Biochemist: What are the target and the starting minibinder?

Structural biologist: The target is UPF0102 protein CO173_00725 from the Parcubacteria group: MDLRRIFGNKAEDLTAKYLQNKGLKIIAKQYRSRFGEIDLIALDGSEVVFVEVKARKTSDFGFPEESVTASKIEKIIAVGDKFLKEKNWLLKPWRIDVVAITFGKTELEFNHIEGVGE

The binder starts as: QRKKDNFKFVFHGPTYKEQVKSIKKKIKKVKENDDDDDDDDEKKKKKKIKSLLSQLLFTIEVYKFFEFIRELEQ

This is the structural model for those sequences.
Amino acid sequence: MDLRRIFGNKAEDLTAKYLQNKGLKIIAKQYRSRFGEIDLIALDGSEVVFVEVKARKTSDFGFPEESVTASKIEKIIAVGDKFLKEKNWLLKPWRIDVVAITFGKTELEFNHIEGVGE
Amino acid sequence: QRKKDNFKFVFHGPTYKEQVKSIKKKIKKVKENDDDDDDDDEKKKKKKIKSLLSQLLFTIEVYKFFEFIRELEQ
Repeated sequence: MDLRRIFGNKAEDLTAKYLQNKGLKIIAKQYRSRFGEIDLIALDGSEVVFVEVKARKTSDFGFPEESVTASKIEKIIAVGDKFLKEKNWLLKPWRIDVVAITFGKTELEFNHIEGVGE
Repeated sequence: QRKKDNFKFVFHGPTYKEQVKSIKKKIKKVKENDDDDDDDDEKKKKKKIKSLLSQLLFTIEVYKFFEFIRELEQ
């Protein structure tokens, strides 16, 4: 059993529900290209949202990093551009969001950062 | 960066089952409180039910995530 992959999938599923509860529509999960992968793709009205999901326990040393490296942003843009071309959506506005999940025994916290790198 | 939101779930007291039951009761009350044929009121009612359904689904998924974490720690 690949527990890391299963955990990642569960964290992404939870994030999808969190975003749906905020009014976003999930339109793709784990979208891949030769340039990398985007965890979730959603619509916020007419705007396309590329979502990076991070999840960590509160008992781990340090806190989950909410920021996304410039290198990761470049990969998300490259993969996102391919997604937009496939959908014929090159004129749609888009953004990159990060959702950081911190969890403990009785607590779960979402930090949602909209428009990273803008 | 446009904005940053923080949202925290804390599970104390009532079980997830009671939280789910409470949301279902709220949905039932909204459906039963239909004494006007106004289209604007019906739109508001549908929006409220959709919001409560989204809250219900999210609550269930949070619980499933905690149960999964508990299974990993056994």

Biochemist: Where do they meet?

Structural biologist: The binder's first strand pairs with the target strand around Leu108 and Phe110, while its second helix lies along the target helix spanning Leu3 to Asn21. All structures and effects on binding here are computed, not measured.

Biochemist: With the start as our reference, what does F7D+F9Y+F68I do?

Structural biologist: It is predicted to be neutral, so the reference stays. The strand pairing slides: binder residue 7 moves from target Phe110 to His112, gaining a salt bridge to Lys22, and binder residue 9 moves from target Leu108 to Phe110. Binder Ile68 loses the phenylalanine's packing against target Ile6, Phe7 and Lys10, so gains and losses may cancel.

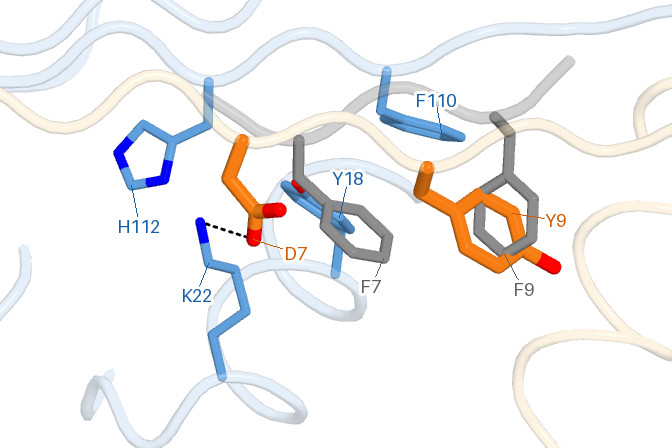
F7D and F9Y near target Tyr18, Lys22, Phe110 and His112, with the old binder overlaid on the new pose, old side chains gray, new ones orange and target residues blue. These views use one predicted model apiece and draw its polar contacts as dashes; the text goes by what most predictions agree on, which may be fewer bonds.

Biochemist: And F7N+L57D?

Structural biologist: This candidate ranks far higher and becomes the reference. Binder residue 7 again shifts to target His112, exchanging ring packing for hydrogen bonds with Tyr18, Lys22 and His112. Binder Asp57 forms a salt bridge with target Lys17, where leucine had no lasting partner. Either change could drive the gain.

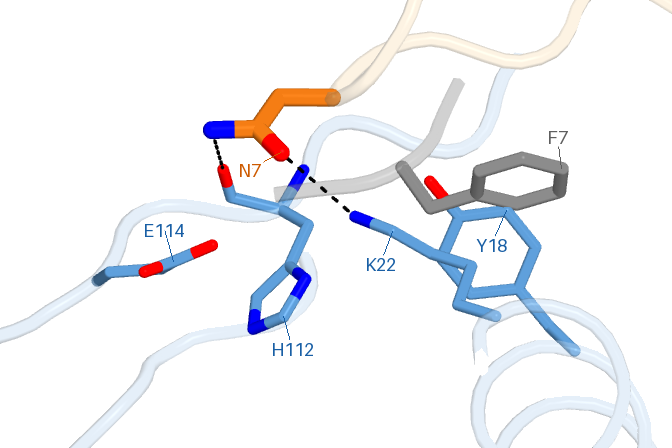
F7N near target Tyr18, Lys22, His112 and Glu114, with the old binder overlaid on the new pose.

Biochemist: What about F65H+I69R+L72F?

Structural biologist: It is predicted to be severely damaging, and the binder cannot be placed reliably. The original side chains cover a largely hydrophobic target patch including Leu3, Phe7, Leu14 and Phe103, which probably suits histidine and arginine poorly.

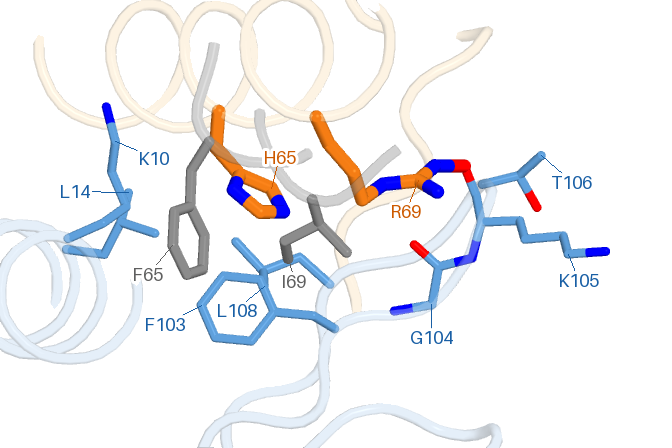
F65H and I69R near target Lys10, Leu14, Phe103 and Leu108.

Biochemist: How does S54G+F65L+I69V fare?

Structural biologist: It ranks lower. Binder Gly54 gains a backbone hydrogen bond to target Asn21, and binder Val69 keeps isoleucine's partners. Leucine at 65, however, misses target Ala11 and Leu108, suggesting that the ring's reach matters.

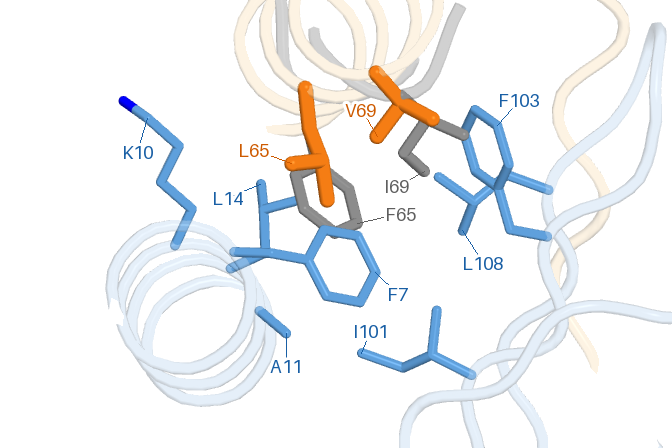
F65L and I69V near target Phe7, Ala11, Leu14, Phe103 and Leu108.

Biochemist: And K8R+F11P+I69E?

Structural biologist: It is predicted to bind far worse, with no dependable pose. In the reference, binder Phe11 pairs with the backbone of target Leu108. Proline lacks an amide hydrogen and could disrupt that pairing, while glutamate at 69 would put charge against target Phe7 and Phe103.

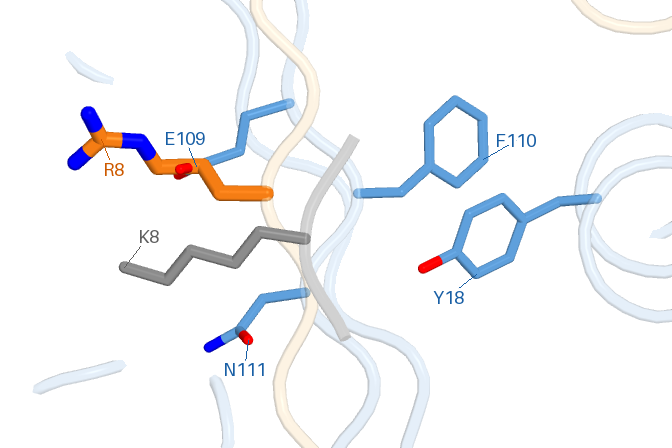
K8R near target Glu109 and Asn111, with the variant overlaid on the earlier pose.

Biochemist: What happens with N7S+S54Q+E73L?

Structural biologist: The changes are predicted to be tolerated, without improving on the reference. Binder Ser7 keeps hydrogen bonds to target Lys22 and His112, and residue 54 still only grazes target Asn21. Binder Leu73 trades a salt bridge with target Lys57 for packing against Lys57 and Phe103.

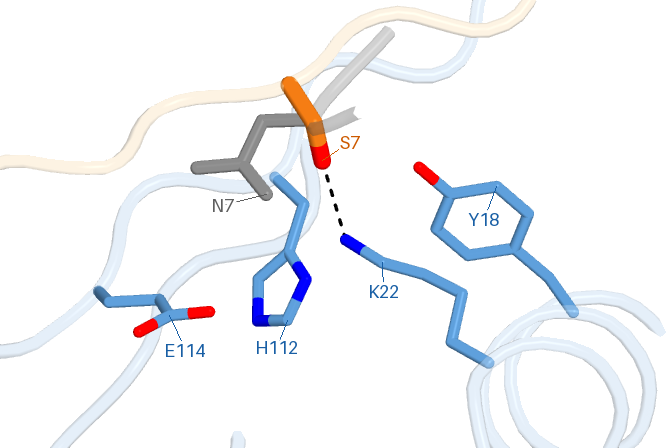
N7S near target Tyr18, Lys22, His112 and Glu114.

Biochemist: And E61I+I69V?

Structural biologist: That candidate ranks far lower. Binder residue 61 still touches target Lys17, and 69 still meets target Phe7 and Phe103, so their contacts don't explain the drop. Elsewhere, binder Phe58 loses target Leu14.

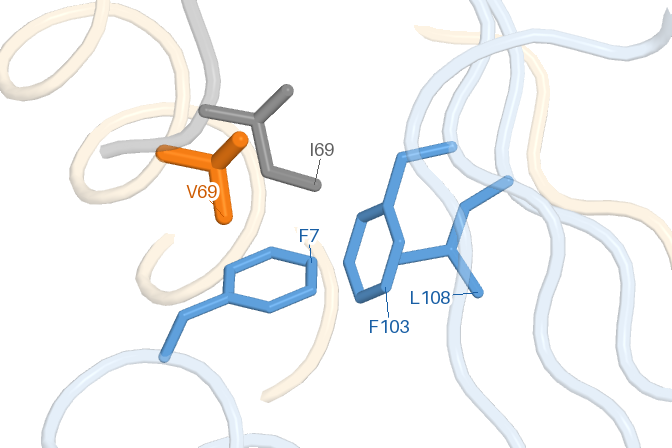
I69V near target Phe7, Phe103 and Leu108.

Biochemist: How about F65Q+F66W?

Structural biologist: The pair is predicted to be deleterious. Binder Trp66 stays on the target loop and adds a hydrogen bond to Gly104 there. Binder Gln65 hydrogen-bonds to target Lys10 but gives up Phe7, Ala11 and Leu108. The new bonds apparently cannot replace that hydrophobic packing.

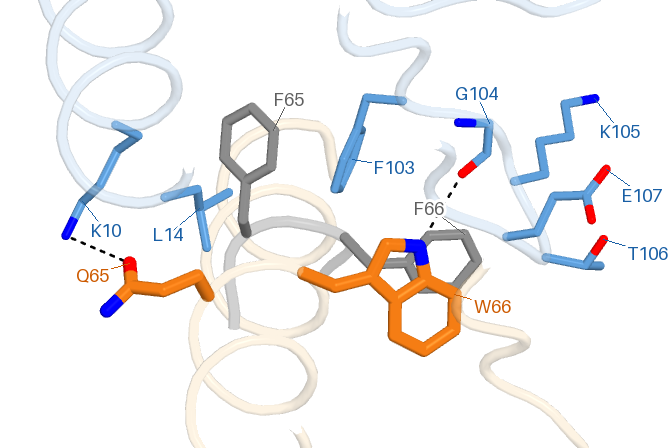
F65Q and F66W near target Lys10, Leu14, Gly104 and Thr106.

Biochemist: What does S54M+F68W do?

Structural biologist: It is predicted to bind better and becomes the reference. Where serine hardly reached, binder Met54 lies against target Gln20 and Asn21, with a backbone hydrogen bond to the latter. Binder Trp68 keeps target Ile6, Phe7 and Lys10 and adds Leu3. The larger side chains plausibly help by covering both ends of the target helix.

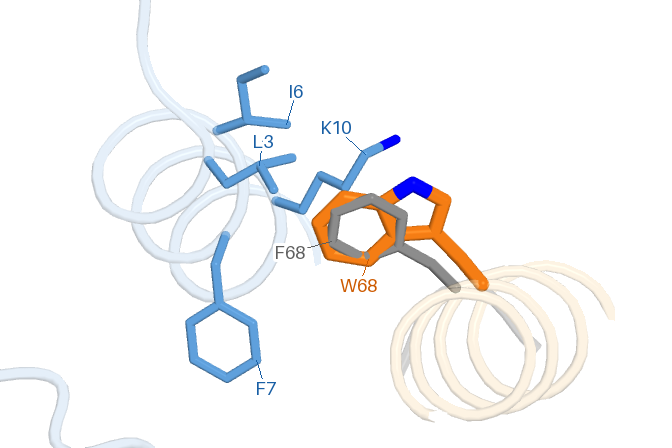
F68W near target Leu3, Ile6, Phe7 and Lys10.

Biochemist: And K8V+G13Y+M54H?

Structural biologist: It ranks lower. Binder Tyr13 adds packing with target Thr106, but valine at 8 loses lysine's salt bridge to target Glu109 and its contact with Asn111. Histidine at 54 also forfeits methionine's packing, and either loss could be responsible.

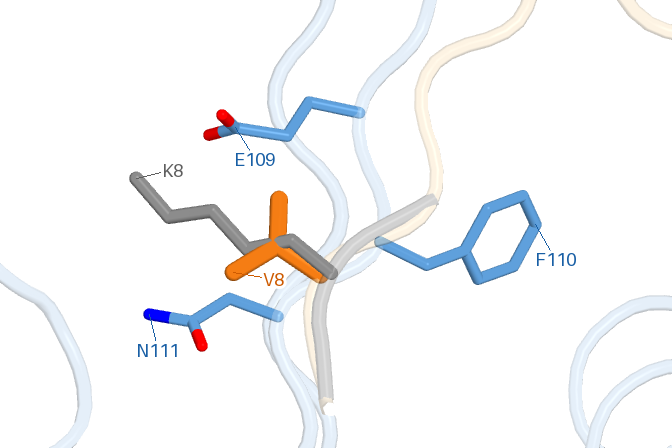
K8V near target Glu109, Phe110 and Asn111.

Biochemist: What about Q1N+F9L+F66G?

Structural biologist: This is predicted to be neutral. Binder Leu9 preserves the contact with target Tyr18 and the backbone pairing with Phe110. Glycine at 66 abandons target Lys105 through Leu108, so that ring seems dispensable here.

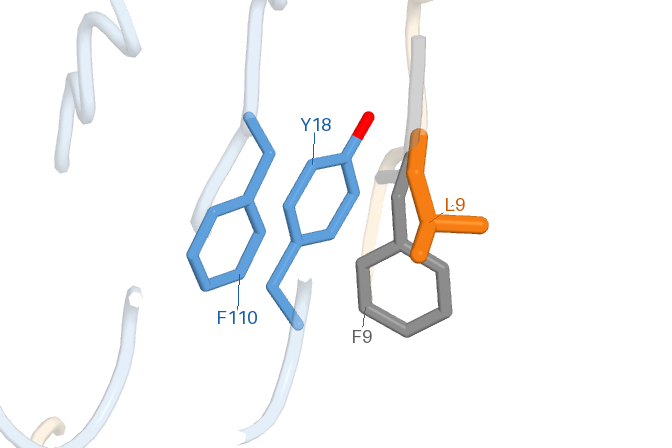
F9L near target Tyr18 and Phe110.

Biochemist: And Q1L+E61Q?

Structural biologist: It ranks level with the reference. The binder's first residue had little contact to lose. Glutamine at 61 rests against target Lys17 as glutamate did, suggesting that the charge is unnecessary.

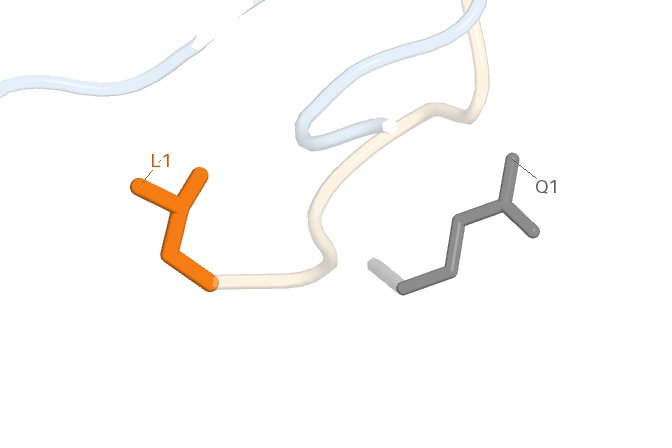
Q1L, with the old binder overlaid on the new pose and no target residue near enough to draw.

Biochemist: How does K4L+Q55T+F58L compare?

Structural biologist: It is predicted to bind worse. Binder Leu4 loses target Glu114, while residue 55 remains marginal. Binder Leu58 keeps target Lys17, Tyr18 and Phe110 but no longer reaches Leu14, perhaps underfilling the space between the target's helix and strand.

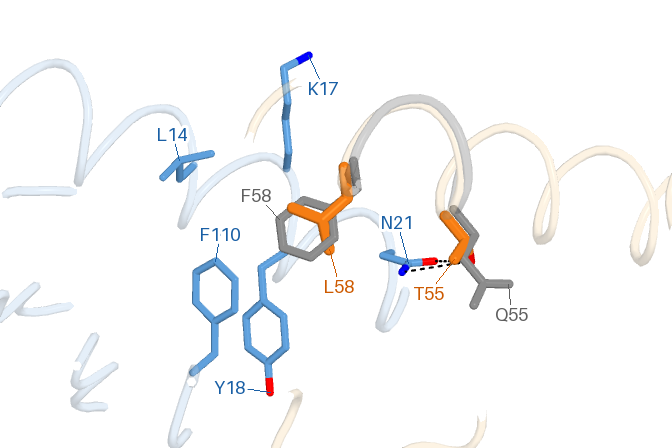
F58L and Q55T near target Leu14, Lys17, Tyr18, Asn21 and Phe110.

Biochemist: And F66Y+E73S?

Structural biologist: Together they are predicted to be tolerated, and the reference stands. Binder Tyr66 retains target Thr106 and Leu108 and hydrogen-bonds to the Lys105 backbone. Binder Ser73 replaces the salt bridge to target Lys57 with a hydrogen bond.

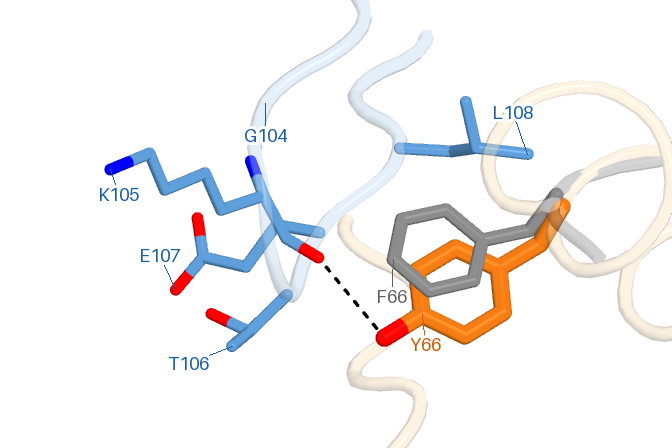
F66Y near target Gly104 through Leu108.

Biochemist: What comes of M54Q+F58I?

Structural biologist: It ranks far lower and gives no trustworthy pose. It replaces both the methionine on target Gln20 and Asn21 and the ring against Leu14, Lys17, Tyr18 and Phe110. Branched isoleucine may fit that space badly, though the two changes aren't separated.

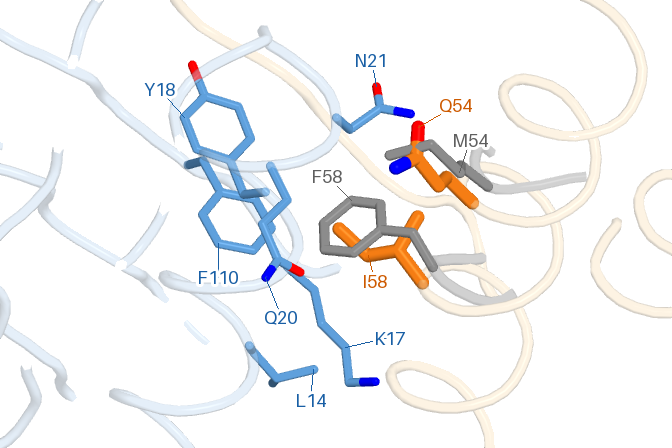
F58I and M54Q near target Leu14, Tyr18, Gln20, Asn21 and Phe110.

Biochemist: And F9L+E61S+V62A?

Structural biologist: This candidate is predicted to be advantageous and becomes the reference. Binder Leu9 keeps phenylalanine's partners, and Ser61 adds a hydrogen bond to target Lys17. Binder residue 62 switches from target Leu108 and Phe110 to Leu14. Smaller side chains may let the helices settle together, since binder Asp57 now also packs against target Lys17.

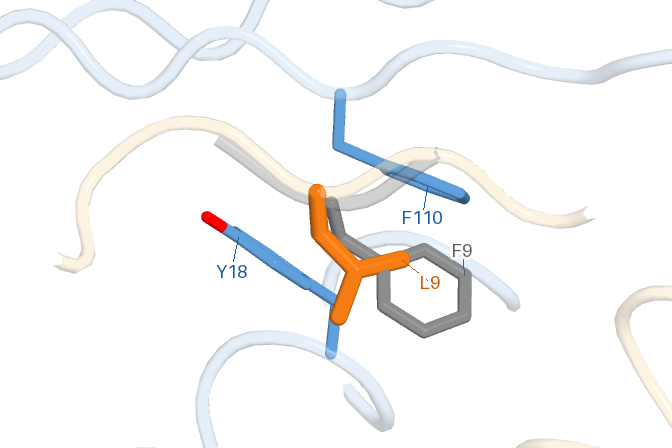
F9L near target Tyr18 and Phe110.

Biochemist: What about V10D+F65L+E73M?

Structural biologist: It is predicted to be strongly deleterious. Binder Leu65 gains target Phe103 but loses Phe7, Ala11 and Leu108. Binder Asp10 loses valine's packing against target Glu107, whose charge may repel it, and methionine at 73 cannot keep the salt bridge to target Lys57.

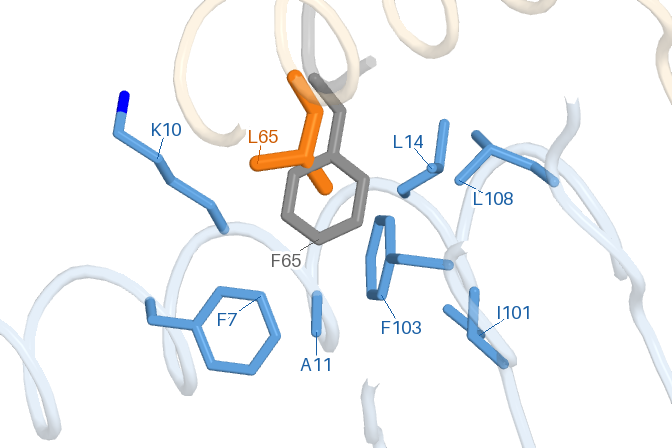
F65L near target Phe7, Ala11, Leu14, Phe103 and Leu108.

Biochemist: And N6L+N33A+F66Y?

Structural biologist: It ranks about the same and is not carried forward. Binder residue 6 loses a backbone hydrogen bond to target Lys22, and 33 has no lasting contact either way. Binder Tyr66 still covers target Thr106 and Leu108.

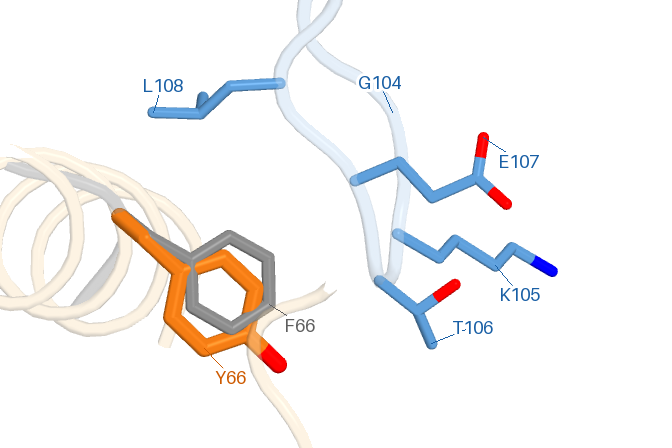
F66Y near target Gly104 through Leu108.

Biochemist: Which design is best overall?

Structural biologist: The one carrying F7N+F9L+S54M+L57D+E61S+V62A+F68W, which has a confidently modelled interface and is predicted to bind far better than the start: QRKKDNNKLVFHGPTYKEQVKSIKKKIKKVKENDDDDDDDDEKKKKKKIKSLLMQLDFTISAYKFFEWIRELEQ

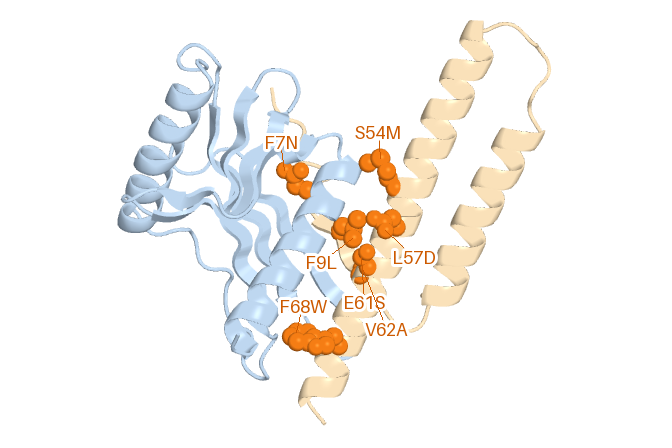
The final complex, with the target pale blue, the binder pale orange and side chains that differ from the start as orange spheres.

Biochemist: So what does this target want from a binder?

Structural biologist: The predictions favor a binder strand paired along target Thr106 to His112, with a small polar residue at binder position 7 facing target Lys22, and leucine or phenylalanine at 9. On the binder helix, they favor phenylalanine at 58 and 65 and isoleucine at 69 over the hydrophobic surface, flanked by methionine at 54 and tryptophan at 68. Around target Lys17, they favor binder Asp57 and a polar residue at 61, with alanine beside it at 62. Binder positions 1 and 66 appear permissive.

They disfavor smaller or polar replacements for the rings at 58 and 65, charge at 69, and proline in the pairing strand. Because the changes come in groups, each single-position preference remains an inference.